Minibinder design against a Heyndrickxia DeoC/LacD aldolase family protein

The target was a DeoC/LacD aldolase family protein from Heyndrickxia, possibly a single domain of it.

Target sequence: MSSLPVPFALRCRRIRIGEKSNDPASIAAGARIGTEQGADIIKMRLTRKPEDIQVIQSAKKPVIALGGPKADDMLEYFMFIQHCIEVGAKGVAIGRNIVQNEDPADFVAGLNKIIHLNGTAEEAYQVYINHSLT

Starting 65-residue minibinder: EGYLFDLSEFSDKELREIIKEIAKYGIDAIEFILIILGGKTYLLVFSEEIVKIVKEILKKVKENN

Folding the sequences together gives this model.
Amino acid sequence: MSSLPVPFALRCRRIRIGEKSNDPASIAAGARIGTEQGADIIKMRLTRKPEDIQVIQSAKKPVIALGGPKADDMLEYFMFIQHCIEVGAKGVAIGRNIVQNEDPADFVAGLNKIIHLNGTAEEAYQVYINHSLT
Amino acid sequence: EGYLFDLSEFSDKELREIIKEIAKYGIDAIEFILIILGGKTYLLVFSEEIVKIVKEILKKVKENN
């Protein structure tokens, strides 16, 4: 029996205003402008700085953090994902880091450790390197 | 408009096959949106072509179990 998809009608919009800035306050202003234009969920880049919480607070709508370019250091990448969840993002939008990964299932298992199991980036990395051994 | 697949229902084999088949289509900007809804992670798909690919892979893998 195959998994059936569930319809998703919410408007999910990538906000590009401020996305090239390294200043969370500038990104937060962009997030607020985007949500005032009618998005239900926004996708937005974060900067890894603790002030990223300003982006989440300014959005007034759920924020999905953009996963960014393919990373070379997967522990560093899991640290970024942990940061995103800690500042209040409601999910992550990841393309290249899954599609270009040699072990996508292992990578997703690591992500789930952080997202659903309250794990640290280091714990996620251990799941990632050990997942296929189980 | 789009479609959500519950990732917890994918085996490791199913996920690997989905990625391999999608990569053959050359879709570089495919986003696996991992959304926290009710304690679950979902793959959000906006393309009917990708929905069909995912369904075919899940059917094939389950038929081989």

The site included the target's N-terminal loop, the strand from Gly91 to Ile94, and helical residues from Ile98 to His116. Every effect on binding below is an estimate from predicted structures, and nothing was measured. Each round altered the binder's best version so far, called the parent sequence.

Round 1. Versus the parent sequence, Lys62 to Asn was predicted to bind about equally well. In the binder's second helix, lysine had only grazed target Ser2 and Ser3, and asparagine only grazed target Met1. So marginal a contact probably left little to gain or lose. The parent sequence stayed.

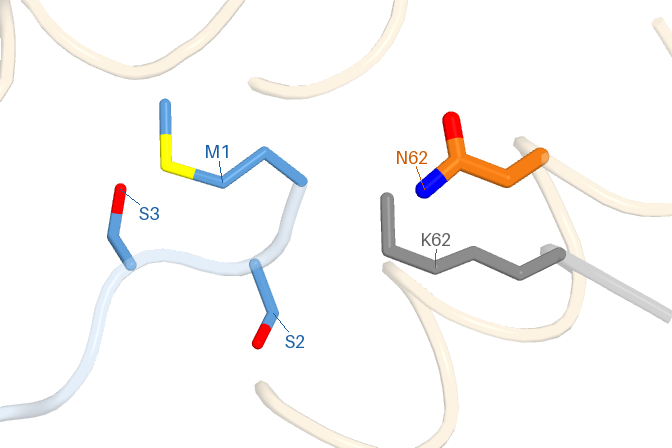
Binder Lys62 to Asn, with the old side chain gray, the new one orange, and target Met1, Ser2 and Ser3 blue. Throughout, dashed lines are the polar contacts of just the one model drawn; some don't hold up in repeat predictions, and the text doesn't count them.

Round 2. Carrying Ile19 to Met, the binder was predicted to bind worse than the parent sequence. From the first helix, isoleucine had rested on target Ile98, Val99 and Pro104, whereas the methionine variant could not be placed reliably. This nonpolar patch may have suited a compact, branched side chain better than a long, flexible one. The change was dropped.

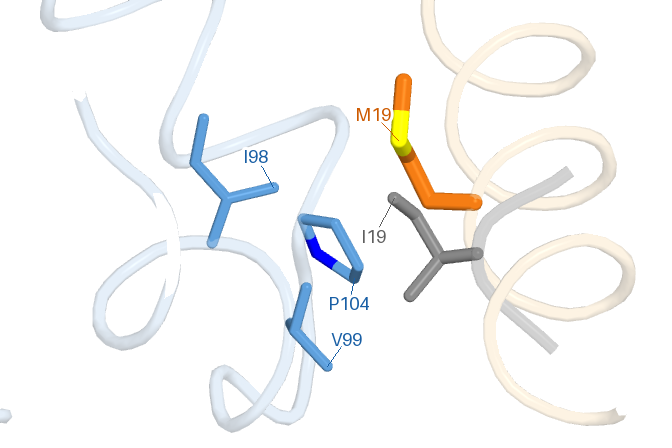
Ile19 to Met, overlaid on the parent pose, with target Ile98, Val99 and Pro104.

Round 3. For Leu37 to Val with Gly38 to Pro, the model expected binding to rise greatly. Neither old residue, at the end of the second strand and in the following loop, had held a steady contact. Now Val37 made a backbone hydrogen bond to target His116, and Pro38 lay against target Ile115. The pose shifted, leaving binder Ile36 paired with target Val92, formerly the partner of binder Leu34. Proline may have stiffened the loop while adding nonpolar contact, but neither change was tested alone. Both were carried forward.

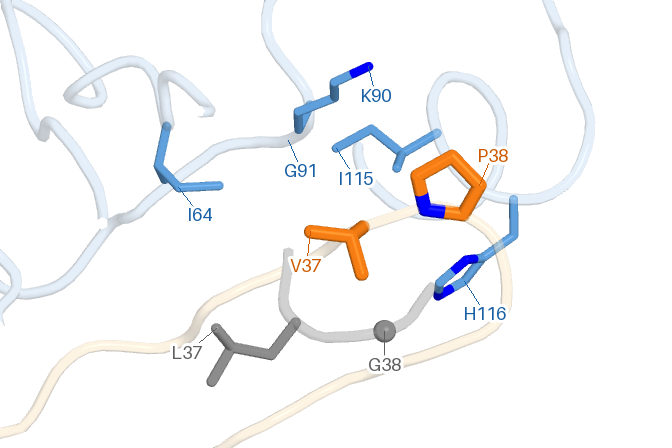
Leu37 to Val and Gly38 to Pro, with the old binder overlaid on the new pose, near target Lys90, Ile115 and His116.

Round 4. Computationally, the binder carrying Phe32 to Tyr and Ile36 to Leu bound favorably compared with the parent sequence. In the loop before the second strand, Tyr32 kept phenylalanine's contact with target Val99 but lost Ile98. Leu36 retained the backbone bond to target Val92 and the packing on Leu111 and Ile115, while trading contact with His116 for Val92. Leucine perhaps fitted this hydrophobic surface better, though the credit could not be divided. Both changes were kept.

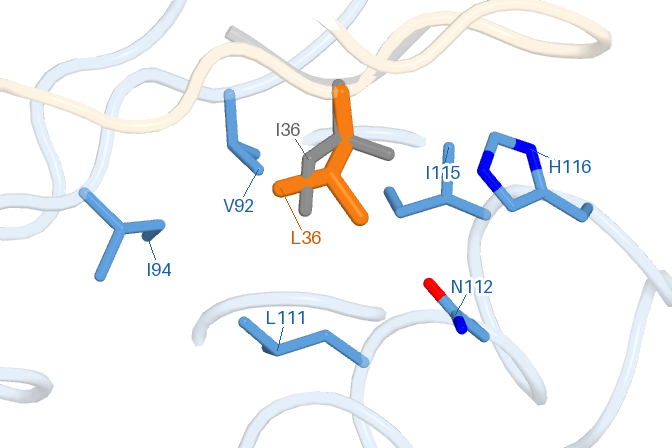
Ile36 to Leu, with target Val92, Leu111, Ile115 and His116.

Round 5. The prediction was that Ala23 to Ser with Leu34 to Asn weakened binding greatly. Ala23, in the first helix, had touched target Pro104. Leu34, in the second strand, had bonded backbone to backbone with target Ile94 and packed against Ile98 and Val108. The variant had no dependable pose. Both changes put polar groups on nonpolar surfaces, so either could have been responsible, and neither was kept.

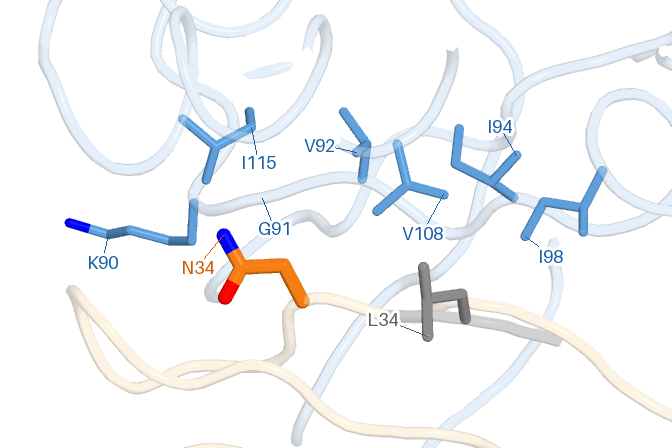
Leu34 to Asn, overlaid on the parent pose, with target Ile94, Ile98 and Val108.

Round 6. The Glu9 to Arg and Leu36 to Met form was predicted to grip the target less tightly. Loop residue Glu9 had just brushed target Ser2, and arginine found no lasting partner. Met36 kept the backbone bond to target Val92, but its side chain left that residue and reached Asn112 and His116. Exchanging nonpolar for more polar neighbors may have cost something, as may the charge reversal at position 9. The pair was discarded.

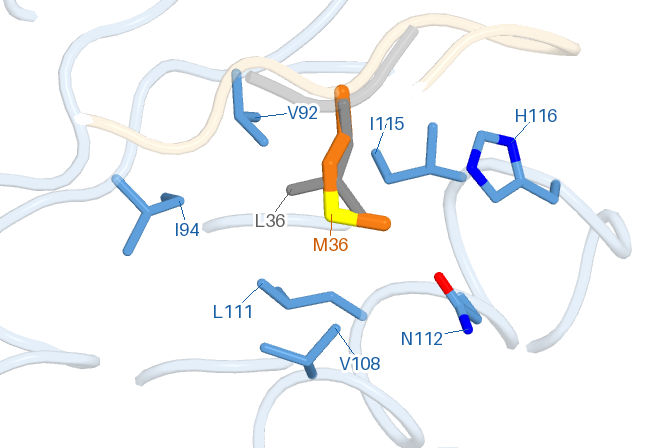
Leu36 to Met, with target Val92, Leu111, Asn112, Ile115 and His116.

Round 7. Versus the parent sequence, Ile30 to Thr was predicted to bind far worse. Isoleucine, in a binder loop, had leaned on target Arg96, whereas the smaller, more polar threonine made no consistent contact. Binder Ala29 picked up target Arg96 and Val99, while binder Ala23 lost Pro104. Reduced nonpolar bulk may have unsettled the loop. The change was not kept.

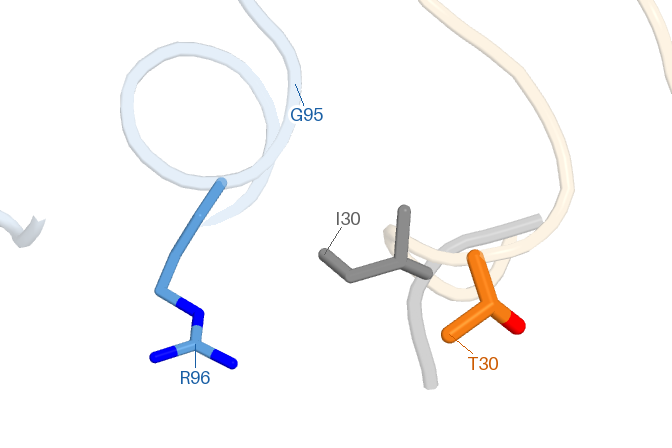
Ile30 to Thr, with target Gly95 and Arg96.

Round 8. Carrying Asp6 to Ala, the binder was predicted to bind far worse than the parent sequence. This first-strand aspartate had scarcely reached target Ser2, and alanine held no steady contact. Elsewhere, binder Ile30 lost target Arg96 and binder Ile33 gained Ala93. These small differences did not explain so large a drop. Asp6 was retained.

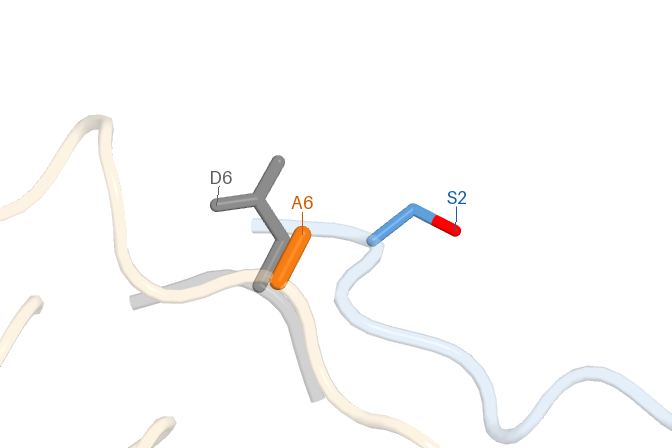
Asp6 to Ala, with target Ser2.

Round 9. For Leu4 to Phe with Leu34 to Arg, the model expected binding to fall steeply. Binder Leu4, in the first strand, had packed against target Val6, and Leu34 against target Ile98 and Val108. No trustworthy pose emerged for the variant. A long, charged arginine seemed ill suited to that hydrophobic patch, although the bulkier Phe4 may have contributed. Both were dropped.

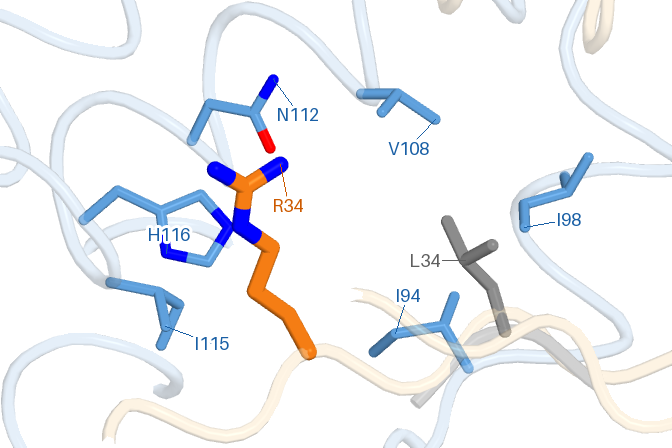
Leu34 to Arg, overlaid on the parent pose, with target Ile94, Ile98 and Val108.

Round 10. Computationally, the binder carrying Leu34 to Asp bound very unfavorably compared with the parent sequence. Leucine's strand pairing with target Ile94 and packing on Ile98 and Val108 gave way to an uncertain pose. This time the change at position 34 stood alone. Burying a carboxylate among nonpolar side chains means stripping away its water, a likely cost here. Leu34 stayed.

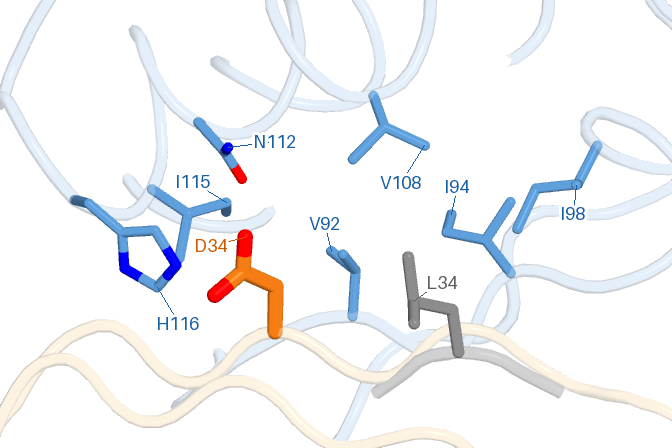
Leu34 to Asp, overlaid on the parent pose, with target Ile94, Ile98 and Val108.

Round 11. The prediction was that Leu34 to Glu with Gly39 to Glu weakened binding greatly. The pose shifted: binder Tyr32 took over the backbone bond to target Ile94, while Glu34 paired with Val92 and lay against Ile115 and His116. Both glutamates hydrogen-bonded to target His116, which loop residue Gly39 had already reached through its backbone. The new bonds apparently could not repay the lost leucine packing. Neither change was kept.

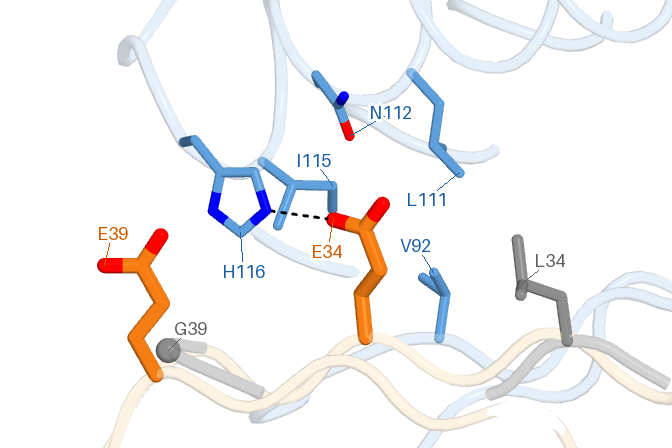
Leu34 to Glu and Gly39 to Glu, with the old binder overlaid on the new pose, near target Val92, Ile115 and His116.

Round 12. The Leu44 to Asn form was predicted to grip the target much more tightly. Leucine, in the third strand, had packed against target Phe8, which asparagine hardly reached. Elsewhere, binder Leu15, Ile27 and Tyr32 gained target Val108, Gln100 and Ile98, respectively, while binder Ile19, Ala23 and Ile30 lost Val108, Pro104 and Arg96. The binder may have settled more comfortably, but the contacts gave no clear reason for the gain. Asn44 was carried forward.

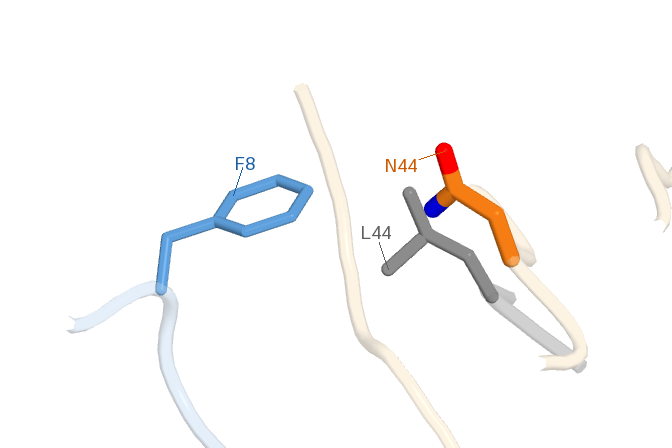
Leu44 to Asn, with target Phe8.

Round 13. Versus the parent sequence, Arg16 to Tyr with Ile33 to Arg was predicted to bind about equally well. In the first helix, Arg16 had touched target Ala105, formed a salt bridge with Asp106 and hydrogen-bonded to Thr134. Tyrosine instead packed against target Val108, Ala109 and Leu133 and bonded to Asn112. In the second strand, Arg33 exchanged isoleucine's contact with target Ala93 for Ile94 and Gly95, but approached the target's like-charged Arg14 and Lys43. Gains and losses may have canceled, and the parent sequence stayed.

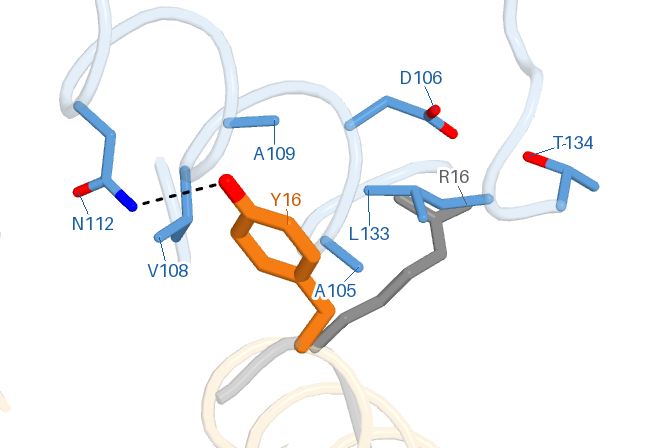
Arg16 to Tyr, with target Asp106, Val108, Ala109, Asn112, Leu133 and Thr134.

Round 14. Carrying Phe5 to Leu and Leu34 to Phe, the binder was predicted to bind far worse than the parent sequence. First-strand Phe5 had covered target Ser3, Leu4 and Pro5, and leucine held none of them steadily. Phe34 kept the backbone bond to target Ile94 and contact with Ile98, but lost Val108. Binder Leu4 also lost its backbone bond to target Val6. Either change could have caused the drop, and both were discarded.

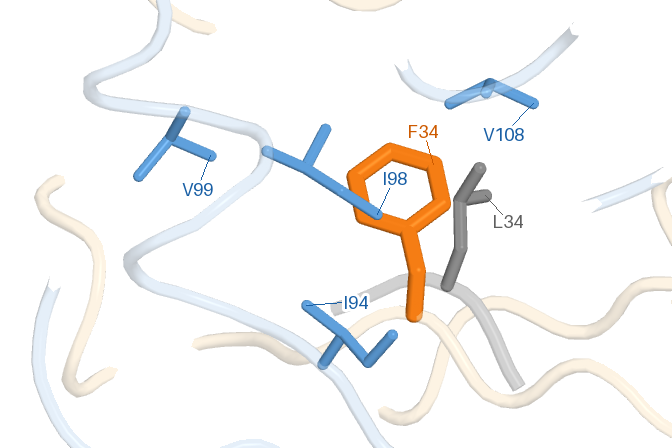
Leu34 to Phe, with target Ile94, Ile98, Val99 and Val108.

Round 15. For Leu34 to Pro, the model expected binding to fall. The pose shifted, and residue 34 left target Ile94, Ile98 and Val108 to pair with Val92 and pack against Leu111, Ile115 and His116. Proline lacks a backbone NH, which probably disfavored the earlier strand pairing. Its nonpolar ring still found a surface, perhaps explaining a milder loss than with aspartate. The change was dropped.

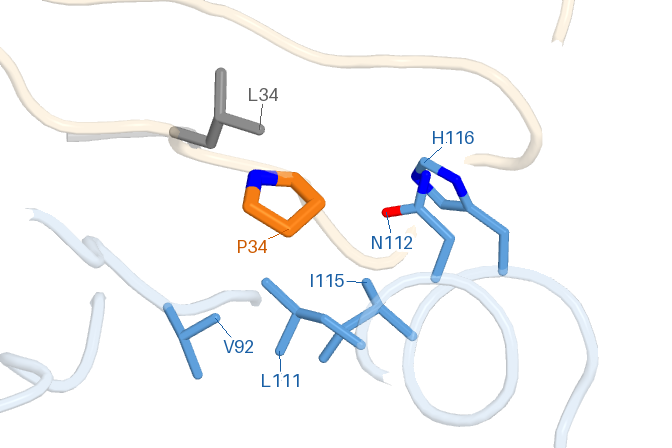
Leu34 to Pro, with the old binder overlaid on the new pose, near target Val92, Leu111, Ile115 and His116.

Round 16. Computationally, the binder carrying Ile27 to Tyr and Leu34 to Trp bound very unfavorably compared with the parent sequence. Loop residue 27 kept target Gln100 but lost Val99. Trp34, like phenylalanine before it, kept target Ile94 and Ile98 but lost Val108, as did binder Leu15. Aromatic rings seemed a poor fit for leucine's space, though neither was tested alone. The parent sequence stayed.

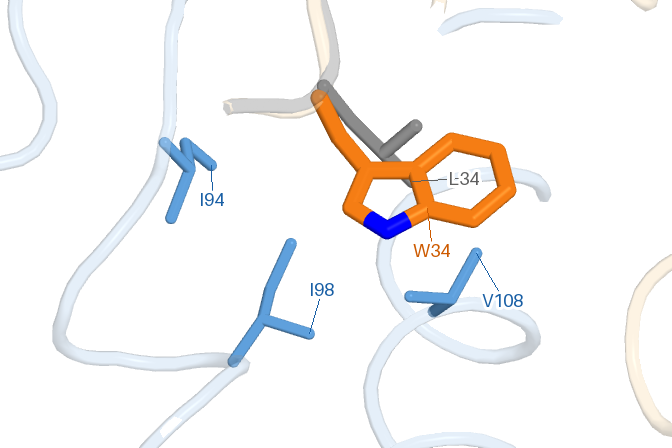
Leu34 to Trp, with target Ile94, Ile98 and Val108.

Round 17. The prediction was that Phe5 to Val weakened binding. Where the ring had spanned target Ser3, Leu4 and Pro5, valine reached only Ser3. Together with the contacts lost by leucine earlier, this suggested that the target's N-terminal stretch favored a broad aromatic face. Phe5 was retained.

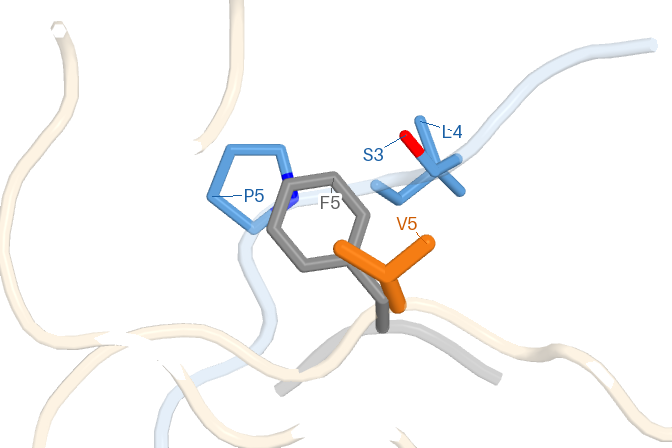
Phe5 to Val, with target Ser3, Leu4 and Pro5.

Round 18. The Leu4 to Arg and Tyr32 to Ile form was predicted to grip the target much less tightly. Arg4 still touched target Phe8 but lost leucine's backbone bond to Val6. Ile32 kept target Val99 but not Ile98, and binder Val51 lost target Pro5. Weaker strand pairing and reduced packing could both have mattered. Neither change was kept.

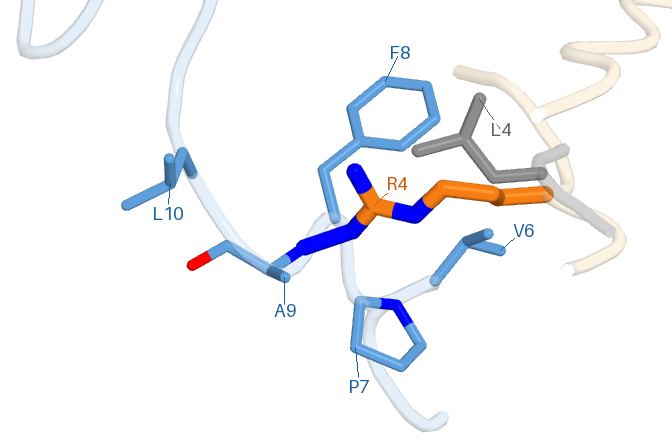
Leu4 to Arg, with target Val6, Pro7 and Phe8.

Round 19. Versus the parent sequence, Leu36 to Pro with Thr41 to Ser was predicted to bind worse. Third-strand Ser41 preserved threonine's hydrogen bond to target His116. Pro36 lost the backbone bond to target Val92 and the packing on Val92 and Leu111, touching Ile85 and Ile115 in a shifted pose. Binder Leu4 and Phe5 also lost target Val6 and Pro5, respectively. Proline's interruption of the strand was the likelier cause, though it was not isolated. Both were dropped.

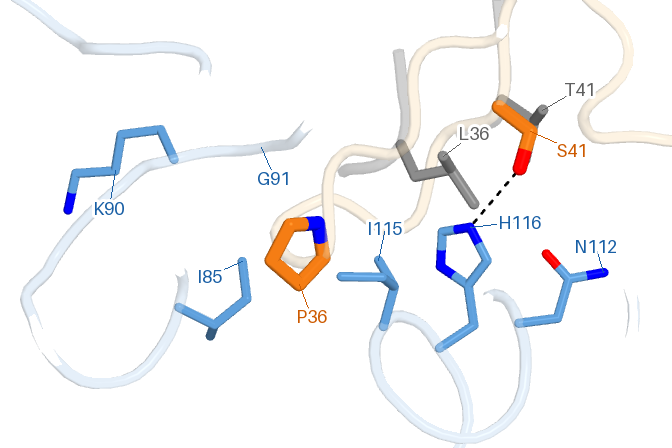
Leu36 to Pro and Thr41 to Ser, with the old binder overlaid on the new pose, near target Ile85, Ile115 and His116.

The best design came from round 12 and carried Phe32 to Tyr, Ile36 to Leu, Leu37 to Val, Gly38 to Pro and Leu44 to Asn. It was predicted to bind far better than the starting design, with a confidently modelled interface.

Final sequence: EGYLFDLSEFSDKELREIIKEIAKYGIDAIEYILILVPGKTYLNVFSEEIVKIVKEILKKVKENN

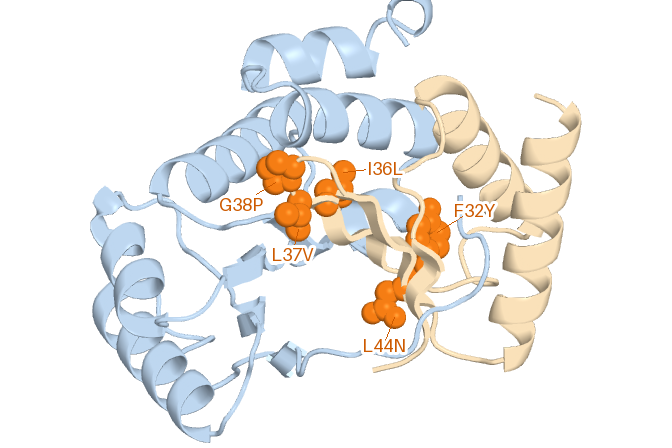
The final complex, with the target pale blue, the binder pale orange, and side chains that differ from the start as orange spheres.

Overall, the predictions favored a binder strand paired with target Val92 and Ile94, with leucines at binder positions 34 and 36. Leu34 covered target Ile98 and Val108, and Leu36 covered Val92, Leu111 and Ile115. Beyond them, Val37 and Pro38 were favored as a pair, with the proline on target Ile115, while binder Gly39 and Thr41 hydrogen-bonded to His116. At the target's N-terminal loop, the preferred design used Leu4 to pair with Val6 and an aromatic Phe5 to cover Ser3 through Pro5. It also held branched nonpolar side chains at binder positions 19 and 30, and Tyr32 against target Ile98 and Val99. Aspartate at binder position 6 and asparagine at 44 were favored for unclear reasons, while position 62 accepted lysine or asparagine.

The predictions argued against charge or proline at binder position 34, methionine at 19, threonine at 30 and a small side chain at 5. Less certainly, because they came with other changes, they also disfavored asparagine or aromatic rings at 34, methionine or proline at 36, and arginine or phenylalanine at 4.